# Substitutions in a minibinder against UPF0235 protein A11Q_525

Target, UPF0235 protein A11Q_525 from Pseudobdellovibrionaceae (possibly one domain of it): MKLKVLIQPNAKKSEAIGLHDGAVKIKIKAPPVDGAANEALIAFISKTLSIPKKNVTILHGHTGRNKLLEIDYDANVDDVIRLLCQDR

Starting minibinder, 89 residues: MKKSNSSKNKEYIKMLKILKEMISILDGRMDVLIDQLIEVLDELEKNPGSEELKERKKKIKKELKKLDHIDQILQKRYEEVKEQLKQSQ

Predicted starting complex, target first:
Amino acid sequence: MKLKVLIQPNAKKSEAIGLHDGAVKIKIKAPPVDGAANEALIAFISKTLSIPKKNVTILHGHTGRNKLLEIDYDANVDDVIRLLCQDR
Amino acid sequence: MKKSNSSKNKEYIKMLKILKEMISILDGRMDVLIDQLIEVLDELEKNPGSEELKERKKKIKKELKKLDHIDQILQKRYEEVKEQLKQSQ
Repeated sequence: MKLKVLIQPNAKKSEAIGLHDGAVKIKIKAPPVDGAANEALIAFISKTLSIPKKNVTILHGHTGRNKLLEIDYDANVDDVIRLLCQDR
Repeated sequence: MKKSNSSKNKEYIKMLKILKEMISILDGRMDVLIDQLIEVLDELEKNPGSEELKERKKKIKKELKKLDHIDQILQKRYEEVKEQLKQSQ
């Protein structure tokens, strides 16, 4: 499945904080250097969905706030959004 | 002429509102382009040899890179003004 995300780095805690037209807004506990933020994003998705990190791929936006992810996960987009936004 | 801290704070707040509006417009444009990219990627899975689809993908990604760069400039400016407001309170 493909998921649009909008990241906000320099957060104290990684968490999804809302939805804008199918893009999930995610705070990322990482500095705004693209490699660190990308690794933290992948780790957050992997942990929240209980899937391997290899199942999360950045298709676009490696250097930007607006990213497109490919997630190898058997669920629809709405269920994934609910899981991400229901912080544990 | 010198400005009071209250007048300076009102100018910073106005600048933040303008920057937030610009970022919102940019996010909307990028959202449309990402939806177009999803469509092209899905079509390329069905027809991976299509030079037309490859060219459309290339054009969309080029435009997204331009908008990502503008977004980085706006984000940096937004954080600078936000810090100036914090320091002047």

The site spans target strand residues, including Lys2, Lys4, His60, Asn66 and Leu68, and loop residues, including Pro9, Asp21, Thr63, Gly64 and Arg65. The binder meets it with two helices. All structures here are computed, and every effect on binding is a prediction drawn from them.

Substitutions always refer to the binder, and each mutant is made from, and compared with, the best design so far.

## Mutant 1

What does Ile38→Glu + Lys59→Ala + Asp68→Glu do to predicted affinity?

It reduces it sharply, and the starting design stays. In helix 1, Ile38 rests against target Lys2, Lys4 and Leu68; glutamate loses the Lys4 contact. In helix 2, position 59 makes no lasting contact either way, while Glu68 gains a hydrogen bond to target His60. Placing a charge against target Leu68 is a plausible cause, though it is not tested alone.

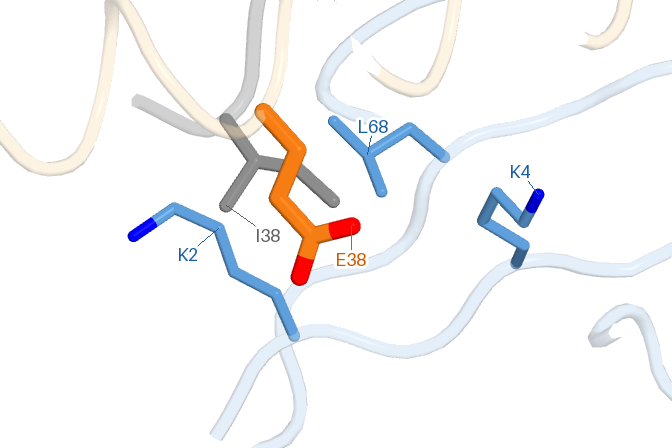
Ile38→Glu beside target Lys2, Lys4 and Leu68, with the old side chain gray, the new one orange and target residues blue. In every panel, a dashed line is a polar contact in that particular model; only those that persist from model to model count as bonds in the text.

## Mutant 2

What happens to predicted binding when the binder carries Glu45→Arg + Lys61→Tyr + Asp68→Gly?

It probably deteriorates greatly, so nothing is kept. The mutant cannot be placed reliably on the target. Glu45 in helix 1 had a salt bridge with target Lys2, which arginine would be expected to repel. Lys61 and Asp68 only grazed the target around His60, but glycine could destabilize helix 2.

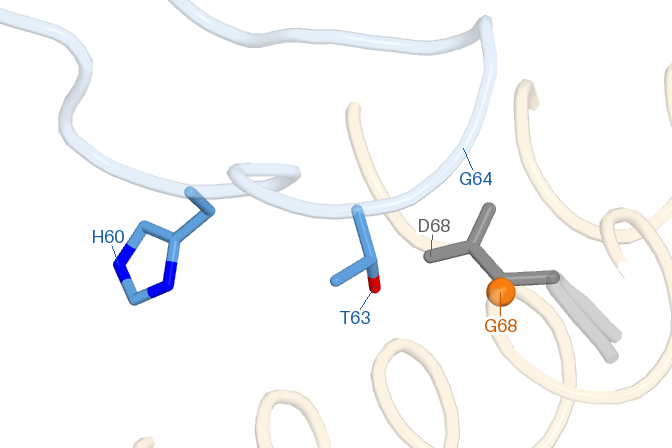
Asp68→Gly with target His60, Thr63 and Gly64.

## Mutant 3

Suppose Asp31→Glu + Asp35→Pro + Asp71→Ser were present. Would the predicted binding be poorer?

Yes, far poorer, and the starting design stays. Again no trustworthy binding arrangement emerges. Asp31 and Asp35 in helix 1 formed salt bridges with target Lys4, as Asp71 in helix 2 did with target Arg65. Proline may disrupt helix 1, and serine cannot form a salt bridge, but these effects cannot be separated.

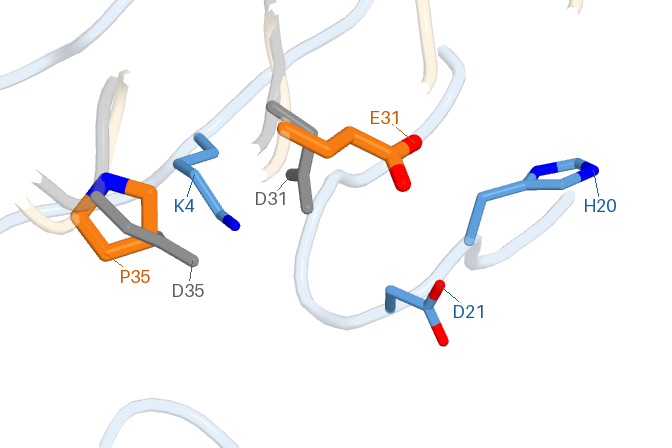
Asp31→Glu + Asp35→Pro, laid onto the earlier design's pose, with target Lys4, His20 and Asp21.

## Mutant 4

How does predicted binding shift, if at all, with Asp68→Glu alone?

It hardly shifts, and the substitution is not kept. Aspartate only brushes target His60 and Gly64. The longer glutamate hydrogen-bonds to His60, and binder Lys61 also settles against that histidine, without evident gain. This suggests that mutant 1's loss involves its other substitutions.

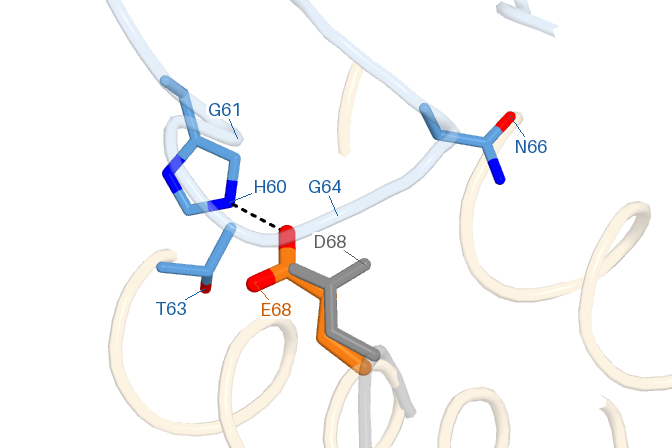
Asp68→Glu near target His60, Thr63 and Gly64.

## Mutant 5

Is predicted binding lower or higher after Ile34→Leu?

Higher, and this becomes the best design so far. In helix 1, isoleucine lies against target Lys4 and Leu68, whereas leucine keeps only Lys4. The contacts do not explain the gain; leucine's greater preference for helices may contribute.

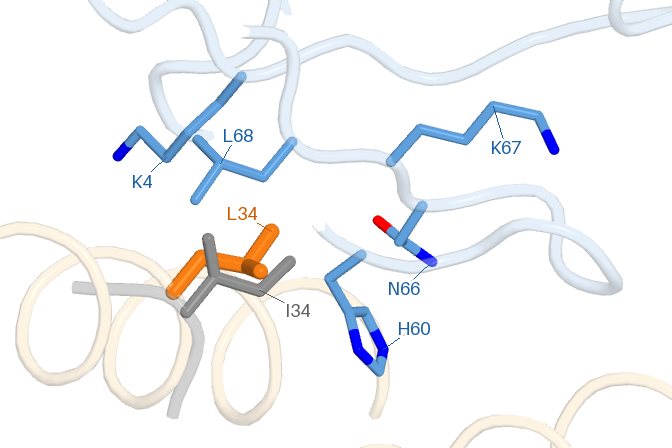
Ile34→Leu with target Lys4, Asn66 and Leu68.

## Mutant 6

What does Asp31→Asn do to predicted affinity?

It raises it, and Asn31 is carried forward. This helix 1 aspartate forms a salt bridge with target Lys4 but also lies against target Asp21. Asparagine hydrogen-bonds to Lys4 and to the Asp21 backbone. The neutral amide probably suits this spot because it serves both neighbors without bringing like charges together.

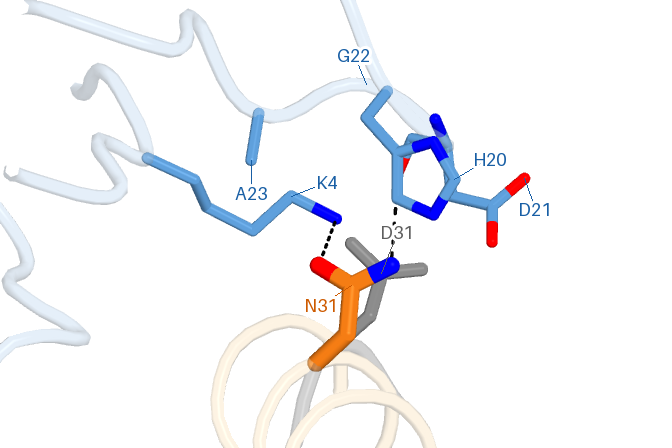
Asp31→Asn with target Lys4, His20 and Asp21.

## Mutant 7

What happens to predicted binding when the binder carries Asp35→Ser + Lys61→Val + Asp68→Glu?

It probably improves, and all three are kept. In helix 1, Ser35 replaces a salt bridge to target Lys4 with a hydrogen bond. In helix 2, Val61 gives up lysine's hydrogen bond to the target Leu59 backbone and only skims target His60. Glu68 retains the His60 hydrogen bond that aspartate makes in this design and also leans against that residue, as binder Leu37 now does. A closer fit around His60 may help, but no single substitution can be credited.

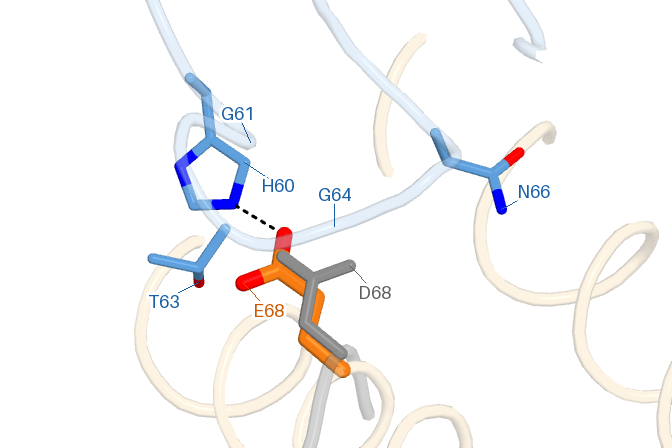
Asp68→Glu with target His60, Gly61, Thr63 and Gly64.

## Mutant 8

Suppose Gln72→Asn were present. Would the predicted binding be poorer?

No, about as good as before, so Gln72 stays. From helix 2, either amide hydrogen-bonds to the backbone of target Thr63. The shorter side chain apparently reaches far enough.

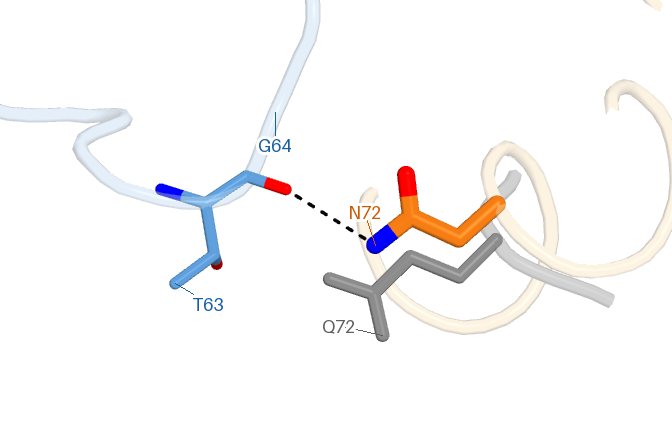
Gln72→Asn with target Thr63 and Gly64.

## Mutant 9

How does predicted binding shift, if at all, with Met30→Ser + Glu79→Val + Lys82→Glu?

It does not shift appreciably, and none is kept. Serine, like methionine, touches target Asn66 from helix 1, suggesting that this contact needs little bulk. Positions 79 and 82 in helix 2 have no lasting contact before or after. Binder Glu68 stops leaning against target His60, at no apparent cost.

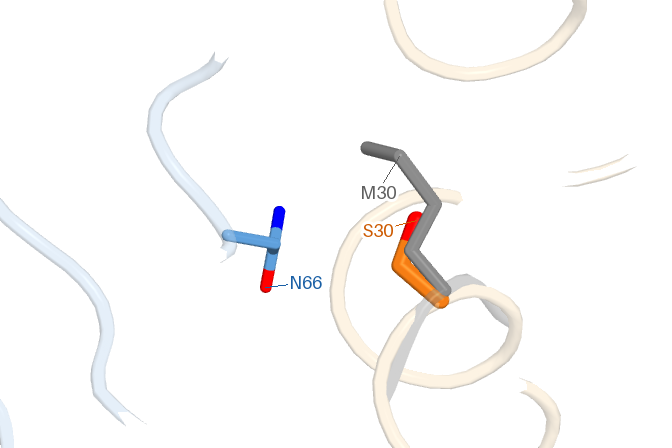
Met30→Ser beside target Asn66.

## Mutant 10

Is predicted binding lower or higher after Lys2→His?

Neither; it is essentially the same, and the lysine stays. The binder's position 2 lies in a loop near the start of its chain, where neither side chain engages the target.

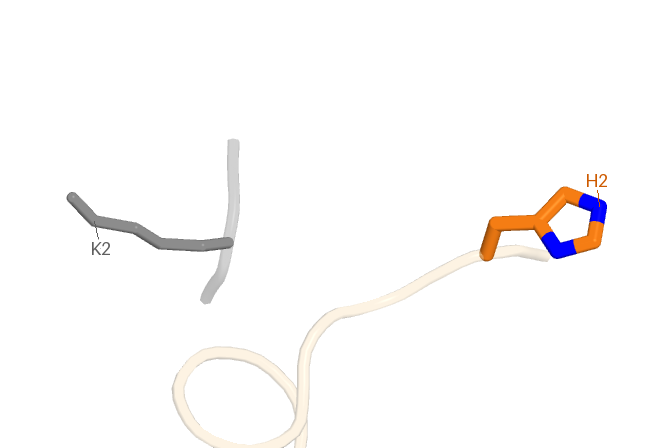
Lys2→His, with the old binder laid onto the new pose and no target residue close enough to draw.

## Mutant 11

What does Lys20→Glu + Arg29→Met + Gln75→Phe do to predicted affinity?

It leaves it about the same, and none is kept. Positions 20 and 29 in helix 1 hold no persistent contact with either side chain. In helix 2, Gln75 rests against target Arg65, and phenylalanine extends that contact to target Pro9.

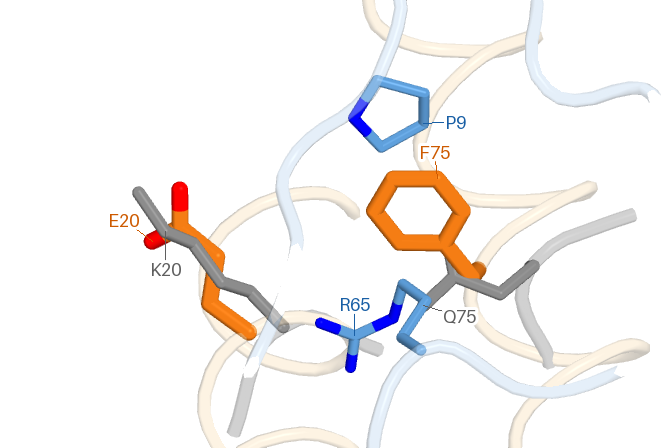
Gln75→Phe and Lys20→Glu, with target Pro9 and Arg65.

## Mutant 12

What happens to predicted binding when the binder carries Leu37→Asp?

It probably deteriorates, so leucine stays. From helix 1, Leu37 covers target His60 and Leu68, whereas aspartate loses His60 and scarcely reaches Leu68. Binder Val61 now meets His60, and binder Glu68 moves its close contact from His60 to target Gly64. A short, charged side chain is probably a poor cover for this largely nonpolar patch.

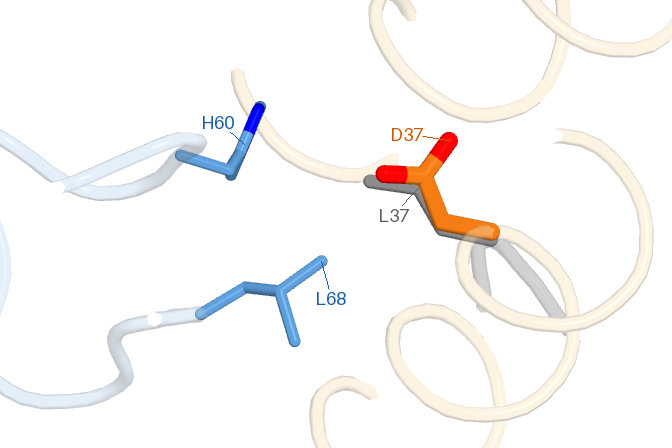
Leu37→Asp with target His60 and Leu68.

## Mutant 13

Suppose Gln75→Phe were present alone. Would the predicted binding be poorer?

No, about as good as before, and it is not kept. The ring again adds target Pro9 to the contact with target Arg65. Aromatic rings often sit well against proline and arginine, but here the extra contact brings no clear benefit by itself.

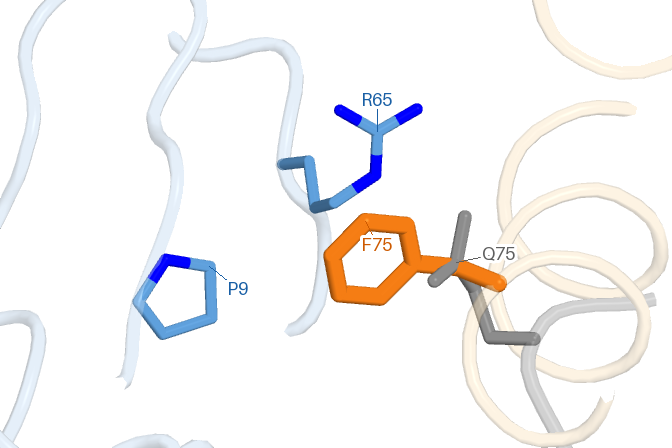
Gln75→Phe with target Pro9 and Arg65.

## Mutant 14

How does predicted binding shift, if at all, with Lys65→Asp + Gln72→Asn + Gln75→Phe?

It shifts upward, and all three helix 2 substitutions are carried forward. Lys65 only grazed target His60, whereas Asp65 hydrogen-bonds to it. Binder Glu68 leaves His60, hydrogen-bonds to target Thr63 and the Gly64 backbone, and nestles against Gly64. Asn72 keeps the bond to the Thr63 backbone, and Phe75 meets target Pro9 as well as Arg65.

Asn72 and Phe75 were each neutral alone, so Asp65 may be the key, taking over His60 and freeing Glu68 for the loop. It is not tested alone, however, and the combination may matter.

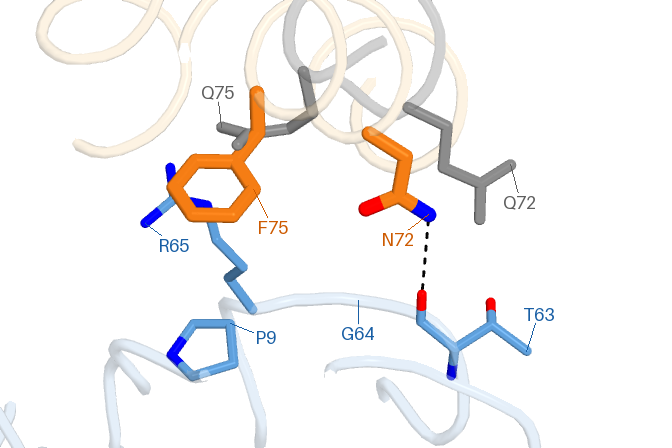
Gln72→Asn and Gln75→Phe with target Pro9, Thr63, Gly64 and Arg65.

## Mutant 15

Is predicted binding lower or higher after Asp27→Lys + Glu45→Asp + Leu64→Ile?

Much lower, and none is kept. Asp27 in helix 1 forms a salt bridge with target Arg65, hydrogen-bonds to target Asn66 and touches target Leu6. Lysine trades all this for a salt bridge with target Asp21. Further along, the shorter Asp45 loses the salt bridge to target Lys2, while Ile64 in helix 2 loosens the contact with target His60. Binder Asn31 now bonds to target Lys4 only through backbone, and binder Leu34 leaves Asn66. Any of these losses could contribute.

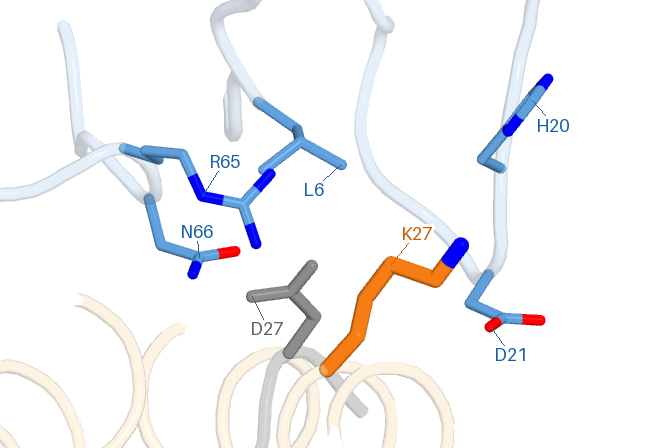
Asp27→Lys with target Leu6, Asp21, Arg65 and Asn66.

## Mutant 16

What does Leu34→Glu + Leu64→Tyr + Glu79→Ile do to predicted affinity?

It reduces it, and none is kept. Glu34 still lies against target Lys4 but exchanges leucine's contact with target Asn66 for a hydrogen bond to the target Lys67 backbone. Tyr64 stays against target His60 and adds a hydrogen bond to the Asn66 backbone. Ile79 loses a faint contact with target Asn10, and binder Asp27 leaves target Leu6. The new bonds may not repay the cost of burying polar groups, though the cause is not isolated.

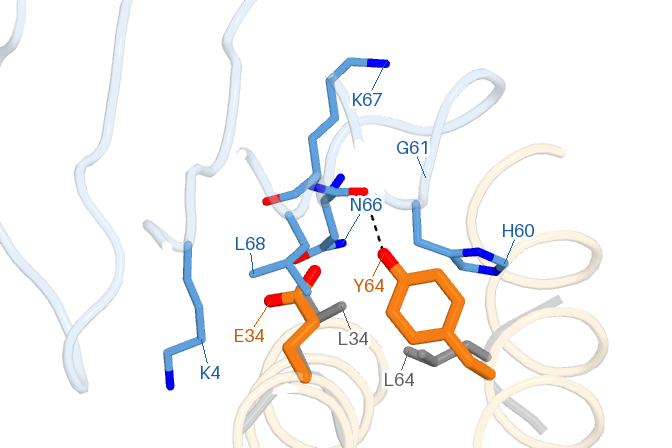
Leu34→Glu and Leu64→Tyr with target Lys4, His60, Asn66 and Lys67.

## Mutant 17

What happens to predicted binding when the binder carries Ser7→Pro + Arg29→Lys + Met30→Gln?

It probably stays level, and none of these helix 1 substitutions is kept. Positions 7 and 29 do not engage the target before or after. Gln30 retains methionine's contact with target Asn66 and adds a hydrogen bond, without evident gain. Together with mutant 9, this suggests a tolerant position.

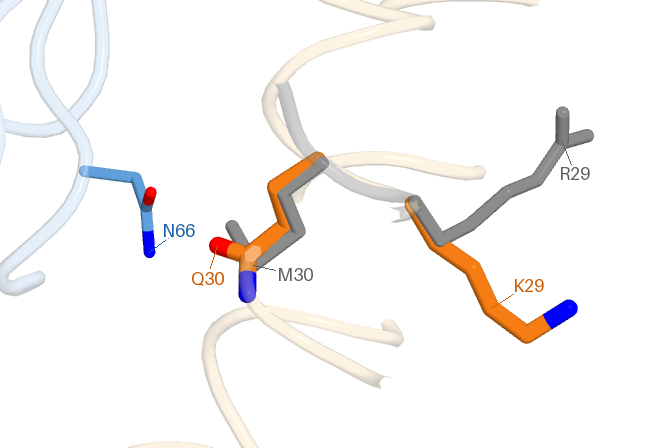
Met30→Gln and Arg29→Lys, with target Asn66.

## The final design

Mutant 14 is the best overall, with a confidently modeled interface and far better predicted binding than the start. It carries Asp31→Asn + Ile34→Leu + Asp35→Ser + Lys61→Val + Lys65→Asp + Asp68→Glu + Gln72→Asn + Gln75→Phe.

Final sequence: MKKSNSSKNKEYIKMLKILKEMISILDGRMNVLLSQLIEVLDELEKNPGSEELKERKKKIVKELDKLEHIDNILFKRYEEVKEQLKQSQ

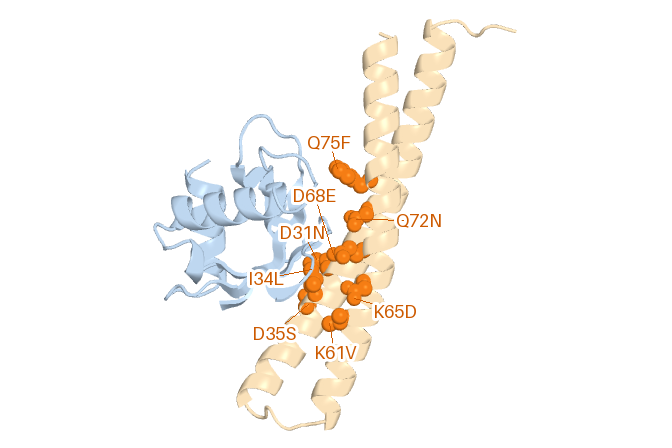
The final complex, with the target pale blue, the binder pale orange and side chains that differ from the start as orange spheres.

## What this target wants from a binder

The predictions favor a nonpolar center, with binder Leu34, Leu37, Ile38, Leu41 and Leu64 covering target Leu68, His60 and the stems of Lys2 and Lys4. Single substitutions support leucine at positions 34 and 37 most directly.

Around that center, the favored design places acids by the target's basic residues: binder Asp27 and Asp71 at Arg65, and binder Asp42 and Glu45 at Lys2. Near target Lys4 and Asp21, neutral Asn31 is preferred to aspartate, and Ser35 fits too. Along helix 2, Asp65 bonds to target His60, Glu68 and an amide at 72 hold the target's Thr63–Gly64 loop, and Phe75 covers target Pro9 and Arg65, though these gain only in combination. Binder position 30 appears to accept varied side chains.

The predictions argue against putting acids in the nonpolar center and, on evidence from combined substitutions only, against reversing the charge at binder positions 27 or 45 or placing proline or glycine within the contacting stretches of helix. An added hydrogen bond or contact does not by itself promise better predicted binding.